# Substitutions in a minibinder against a Mitsuokella Asp23/Gls24 protein

The binder covered a largely nonpolar surface on an Asp23/Gls24 family envelope stress response protein from Mitsuokella. This surface comprised the start of the amino-terminal helix, neighbouring strands, and the end of a later helix with its following loop.

Target sequence: MDAIRDLVNRTVGLIGGVRDTKSHITMQKAKDGAAISVSLRLIIGQEKNVAALSETVSARVREQLAQTLGLTDVPIYVKIVGITDAAPIRKHRVV

Starting sequence of the 64-residue binder: SIRKLIRFLRDNPGELEFIKVVAAIQIKREYGHRAKHLFRELKRAVKRGDVDEAIRVLERIAAQ

Predicted complex (target, then binder):
């Protein structure tokens, strides 16, 4: 599970406005087989449009799962658990 | 596709149990009951932790 969780975390970490993420991948038995879902808990920056950021995160994770594993129709649940006005301390753009 | 799973498993041999779950989803969609015996073989390989055997079984499923 570590490699797939790392893939999801990297994908989300590249998205502007996301300051921290924790991902959980759930594998469950359904009546007709196994099912996979992804839950994301995000800390974000001060965003004017939180709903749009959430949709962007969902779409990017969905695309990555399809490209890497051929998985489609994976439910992606996004929860904003914090908002911060602090900039990332260790990361600065090169001039 | 099953070929993507084979590639992912070669690159990430510690993800054997996860690949079993993803394969179950794709086998059911693509082959239905026809591939039940091949999925049984895959489950055995995963239980033994035998990555090479799991890859060989996945290759046989992909050749269907």
């Amino acid at each position: 599970m570590d490699a797939i969780r790392d893939l999801v975390n990297r994908t989300v970490g590249l998205i502007g406005g996301v300051r921290d993420t924790k991902s959980h991948i759930t594998m469950q038995k359904a009546k007709d087989g196994a099912a996979i879902s992804v839950s994301l808990r995000l800390i974000i920056g001060q965003e004017k449009n939180v709903a749009a950021l959430s949709e962007t995160v969902s779409a990017r994770v969905r695309e990555q799962l399809a490209q890497t594993l051929g998985l489609t129709d994976v439910p992606i649940y996004v929860k904003i658990v914090g908002i911060t006005d602090a900039a990332p301390i260790r990361k600065h753009r090169v001039v | 596709s099953i070929r993507k799973l084979i590639r992912f498993l070669r690159d990430n041999p510690g993800e054997l149990e996860f690949i079993k779950v993803v394969a179950a989803i794709q086998i059911k969609r693509e082959y239905g009951h026809r591939a039940k015996h091949l999925f049984r073989e895959l489950k055995r390989a995963v239980k033994r932790g035998d990555v090479d055997e799991a890859i060989r079984v996945l290759e046989r499923i992909a050749a269907q």

The binder engaged the target through its first two helices and their connecting loop. Each step made a substitution in the template, the best design up to that point. All structures and effects on binding were computed, not measured.

## Q26N

By the model, Q26N made the binder less likely to bind. Gln26, in its second helix, had hydrogen-bonded to the backbone of target Leu69 and Gly70. The variant could not be placed reliably, but asparagine, one methylene shorter, may have lacked the necessary reach.

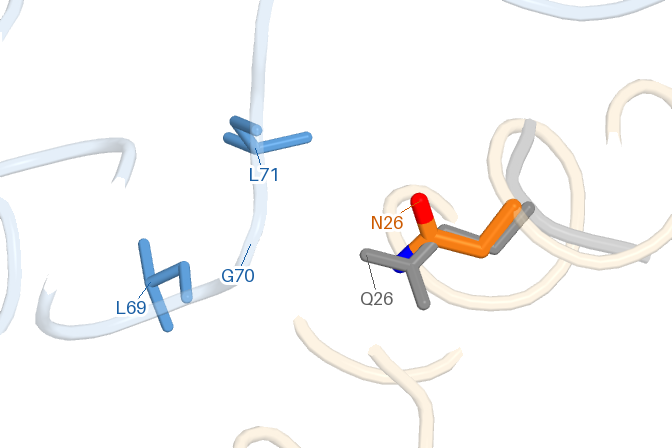
Q26N near target Leu69, Gly70 and Leu71, with the old side chain gray, the new one orange and target residues blue. Throughout, dashed lines are the polar contacts of just the one model drawn; the text goes by what most predictions agree on, which may be fewer bonds.

## Q26F

Q26F left the predicted likelihood of binding about unchanged, and the template kept Gln26. Phenylalanine gave up the hydrogen bonds and lay against target Gly70 and Leu71. Packing apparently could replace polar contacts here, given a long enough side chain.

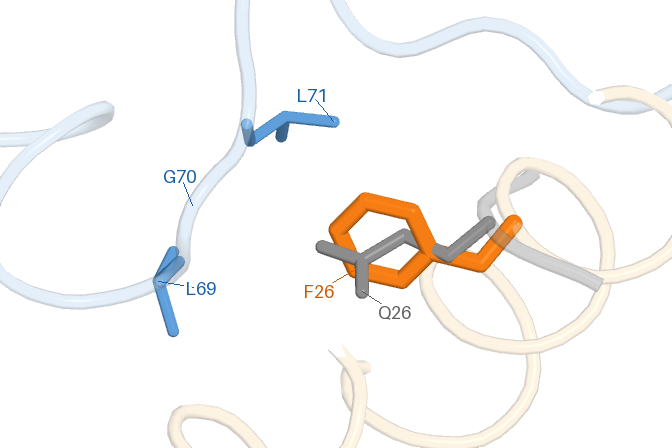
Q26F beside target Leu69, Gly70 and Leu71.

## F18E

With F18E, the design was computed to be far less likely to bind. Phe18, in the binder's second helix, had nestled among target Met1, Ile4, Met27 and Leu69. No dependable pose emerged, probably because burying a carboxylate among nonpolar side chains is costly.

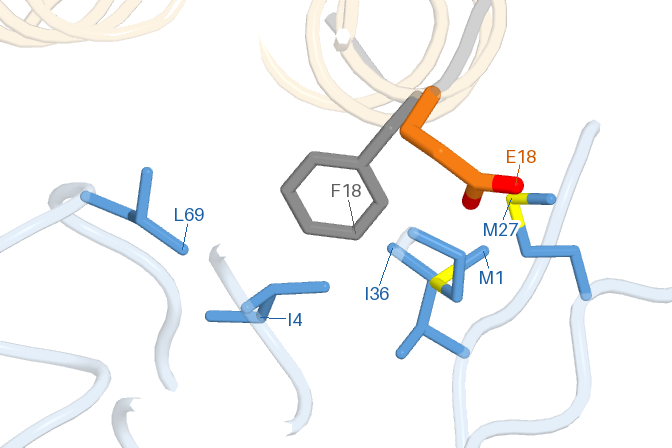
F18E laid onto the template's pose, with target Met1, Ile4, Met27, Ile36 and Leu69.

## E15D

The model rated E15D far more likely to bind, and this variant became the template. Glu15, in the binder's loop, had hydrogen-bonded to the backbone of target Met1, Asp2 and Ala3. Aspartate kept those bonds and also engaged the backbone of target Ile4.

The first turn of a helix has unpaired backbone NH groups, and the shorter side chain may have held its carboxylate against them more precisely. Elsewhere, binder Phe8 gained contact with target Ala3, while binder Lys4 lost its hydrogen bond to the backbone of target Ala66.

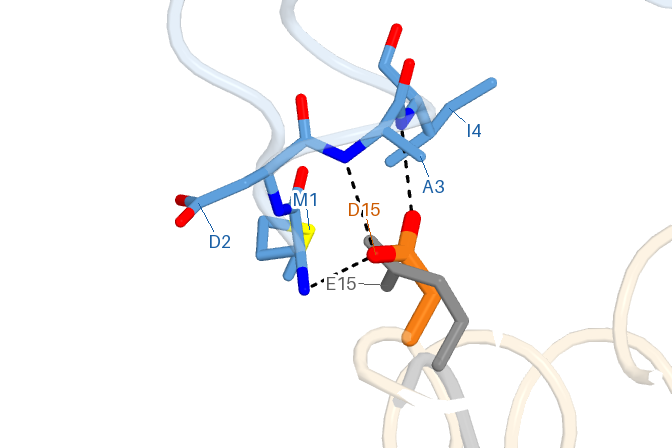
E15D with target Met1, Asp2, Ala3 and Ile4.

## V22G

V22G made binding far less likely in the model. In the template's second helix, Val22 had touched target Ile36 and Leu71. The variant's placement was uncertain, but glycine would remove that packing and could also loosen the helix.

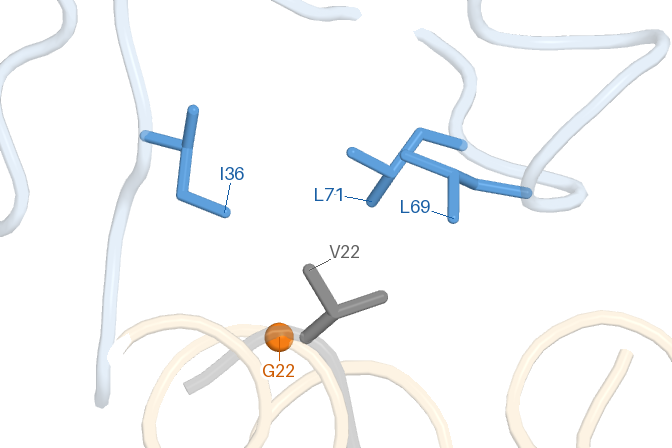
V22G superimposed on the template's pose, near target Ile36, Leu69 and Leu71.

## V21L

The V21L variant was far less likely to bind, by the model. Binder Val21, also in the second helix, had rested on Met27 and Ile36 of the target's strands. Leucine may have fitted this space poorly, although there was no reliable pose to confirm it.

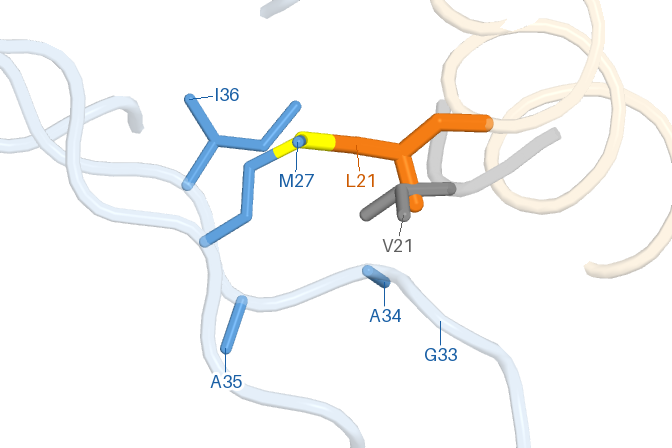
V21L facing target Met27, Ala34, Ala35 and Ile36.

## F18I

Binding was predicted to be far less likely after F18I. In this template, binder Phe18 contacted target Met1, Ile4, Ile25, Met27, Ile36 and Leu69. The variant had no well-defined pose. Hydrophobicity alone seemed insufficient, as isoleucine probably could not span the patch as the ring had.

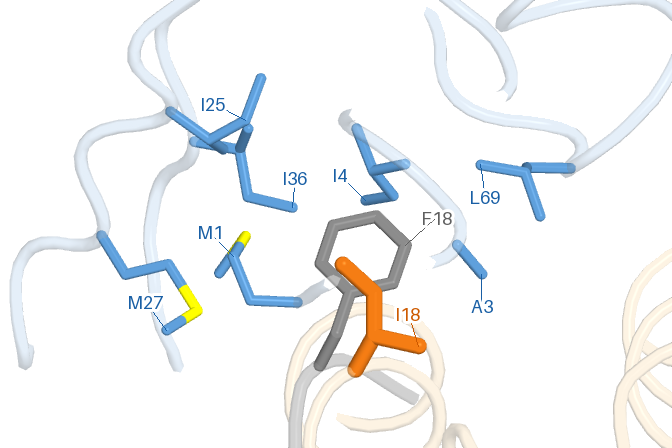
F18I among target Met1, Ile4, Ile25, Met27, Ile36 and Leu69.

## L5P

L5P was more likely to bind, by the model, and was carried forward, making the template E15D+L5P. Proline, near the start of the binder's first helix, touched target Leu69 as leucine had. Binder Gln26 lost its hydrogen bond to that residue's backbone. These contacts did not explain the gain.

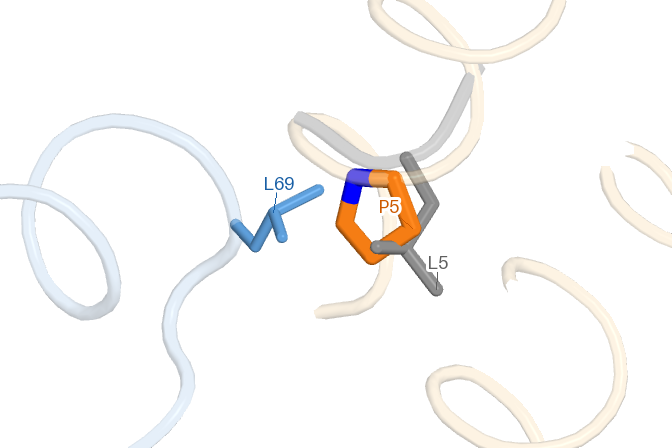
L5P next to target Leu69.

## F8H

The model judged F8H far less likely to bind. Phe8, in the binder's first helix, had covered target Ala3, Ile4, Thr68 and Leu69, of which histidine retained only Ile4 and Leu69. The smaller, more polar ring presumably bridged the two target helices less well.

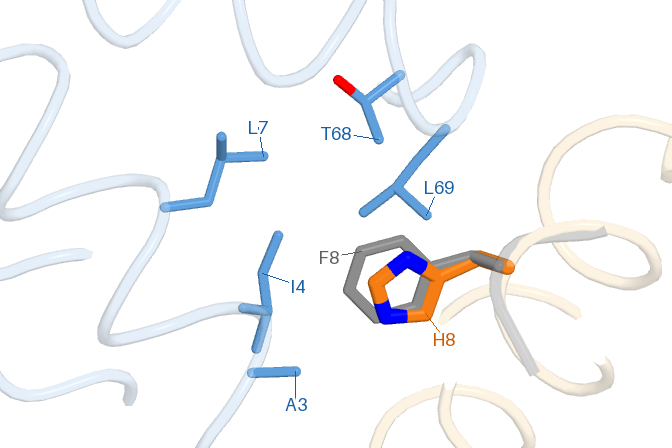
F8H with target Ala3, Ile4, Leu7, Thr68 and Leu69.

## F18H

F18H sharply lowered the computed likelihood of binding. Histidine hydrogen-bonded to the backbone of target Met1 and still touched Met1 and Met27, but lost target Ile4, Ile25, Ile36 and Leu69. Among other shifts, binder Val21 lost contact with target Ile36. Together with glutamate and isoleucine, this suggested that the site needed a broad, nonpolar ring.

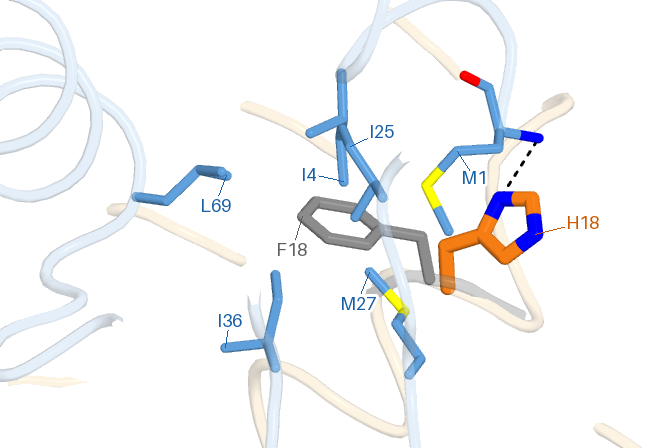
F18H among target Met1, Ile4, Ile25, Met27, Ile36 and Leu69.

## R29W

With R29W, the binder became far less likely to bind, according to the model. Arg29, late in its second helix, had hydrogen-bonded to target Thr72. No trustworthy pose was obtained. A rigid indole was plausibly a poor replacement for a flexible, positive side chain near the target's acidic Asp73.

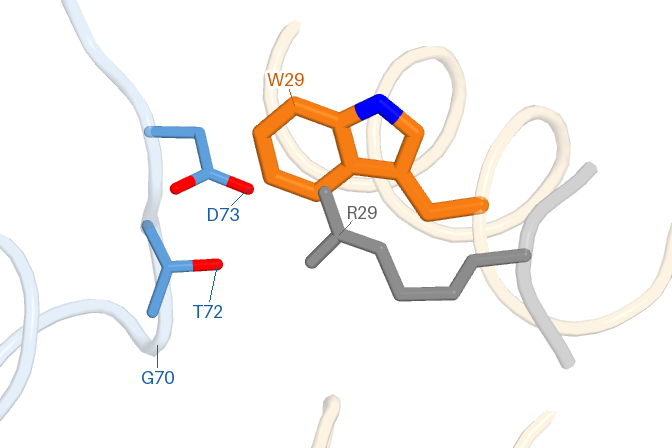
R29W beside target Gly70, Thr72 and Asp73.

## V21L on E15D+L5P

Repeated on the newer template, V21L was less likely to bind by the model, though the penalty was smaller than before. Leucine kept target Met27 but touched Ala34 instead of Ile36. Binder Ile25 lost target Ala35, while binder Gln26 regained its bond to target Leu69. The longer side chain seemed to disturb packing along the strands.

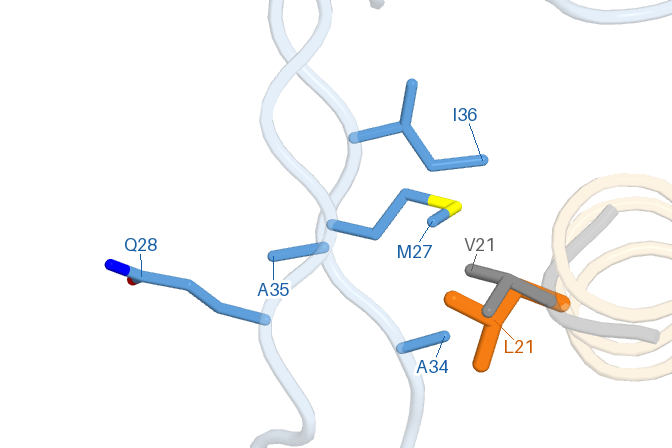
V21L with target Met27, Gln28, Ala34, Ala35 and Ile36.

## E17F

E17F was modelled as about equally likely to bind and was not adopted. Glu17, in the binder's second helix, had only grazed target Met27, whereas phenylalanine packed against it. The added contact may have been too peripheral to matter.

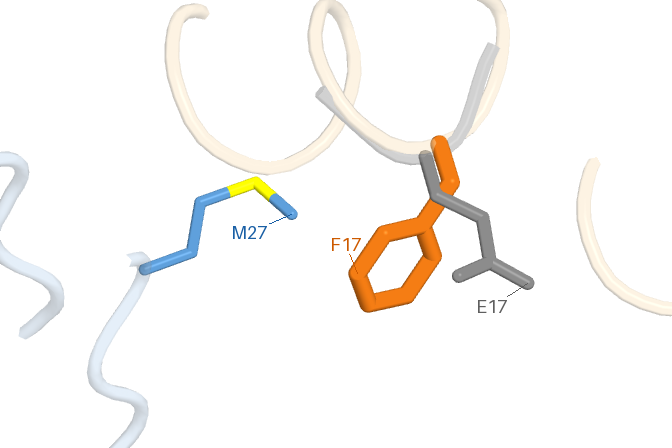
E17F next to target Met27.

## P5W

After P5W, the model found the design far less likely to bind. Binder Pro5 had sat against target Leu69, and the variant could not be positioned with confidence. Since leucine and proline had both been accommodated, tryptophan was perhaps too bulky.

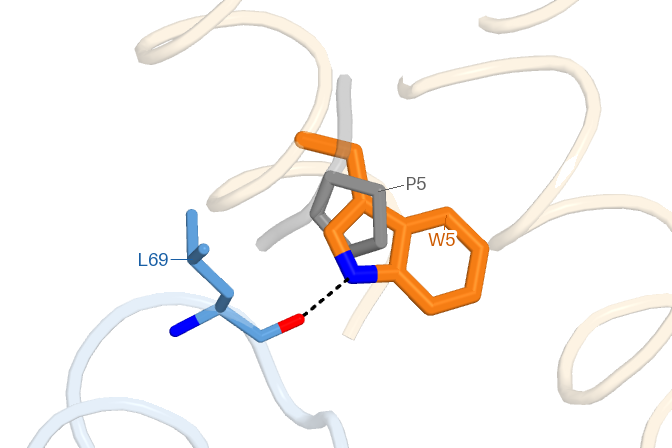
P5W beside target Leu69.

## D15N

D15N made predicted binding far less likely. Binder Asp15 had hydrogen-bonded along the target backbone from Met1 to Ile4. Asparagine bonded only to Met1, although packing against target Met1 and Ala3 persisted. Because the two side chains are similar in size, the loss pointed to the charged carboxylate, which glutamate had also supplied.

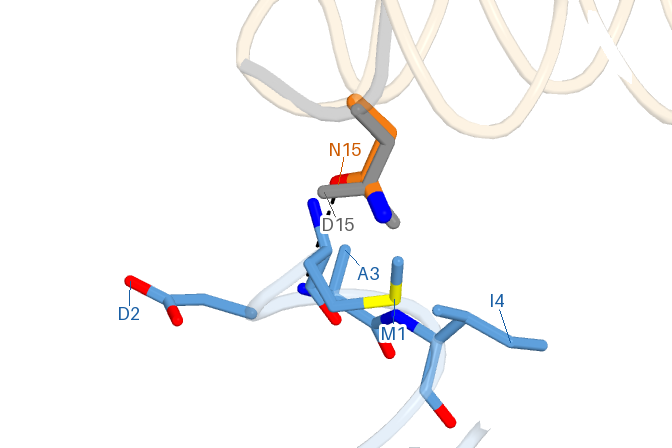
D15N with target Met1, Asp2, Ala3 and Ile4.

## I25Y

By the model, the I25Y variant was far less likely to bind. Ile25 of the binder's second helix had lain on target Ala34, Ala35 and Ile36. Tyrosine instead touched target Leu71 and hydrogen-bonded to the backbone of target Thr72. These loop contacts apparently did not compensate for leaving the strand.

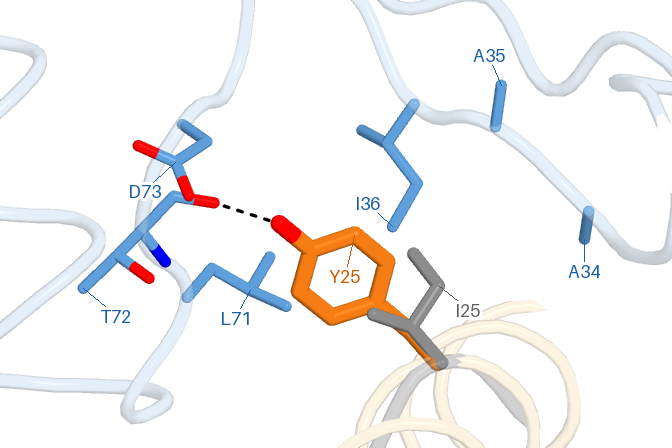
I25Y with target Ala34 to Ile36 and Leu71 to Asp73.

## N12R

N12R left the design far less likely to bind in the prediction. Asn12, in the binder's loop, had touched target Ala3. The variant's pose was unresolved, but a long, positive side chain may have suited the start of the target helix poorly.

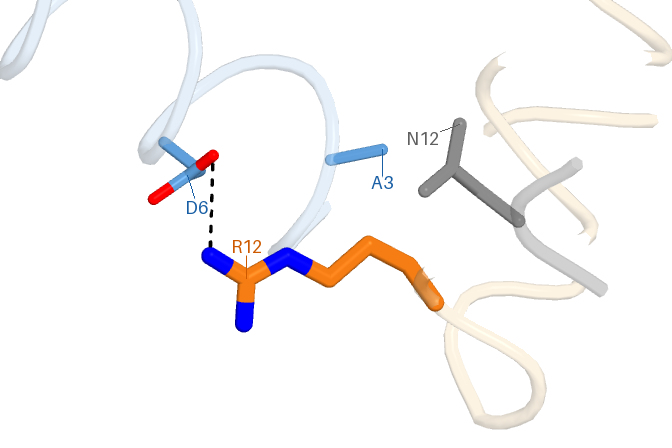
N12R near target Ala3 and Asp6.

## E15D+L5P

The best design overall carried E15D+L5P. By the model, it was far more likely to bind than the starting design, and its interface was predicted with confidence.

Final sequence: SIRKPIRFLRDNPGDLEFIKVVAAIQIKREYGHRAKHLFRELKRAVKRGDVDEAIRVLERIAAQ

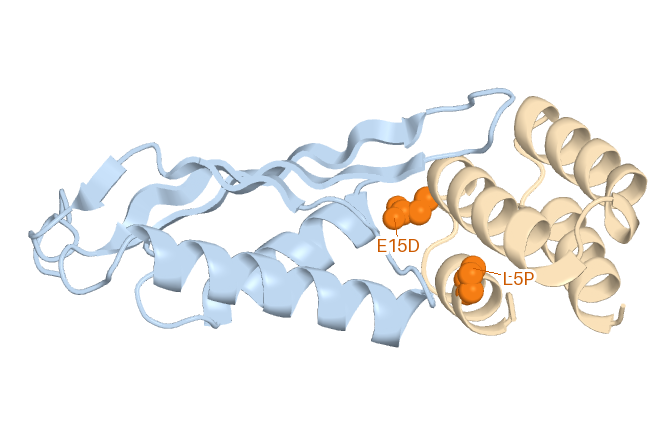
The final complex, with the target pale blue, the binder pale orange and the E15D+L5P side chains as orange spheres.

## What the predictions favored

The predictions favored a short carboxylate, binder Asp15, against the backbone at the target's amino terminus. Beside it, they favored nonpolar rings at binder positions 8 and 18, covering the patch around target Ile4 and Leu69. Compact, branched side chains at binder Val21, Val22 and Ile25 extended this packing across the target's strands and Leu71.

At the edges of the binder's interface, the preferred residues among those tried were Pro5, Asn12 and Arg29. Positions 17 and 26 accepted phenylalanine without predicted benefit. The predictions argued against neutralizing position 15, putting smaller or polar residues at 8 or 18, removing the side chain at 22, shortening Gln26, or introducing bulkier residues at 5, 12, 21, 25 or 29.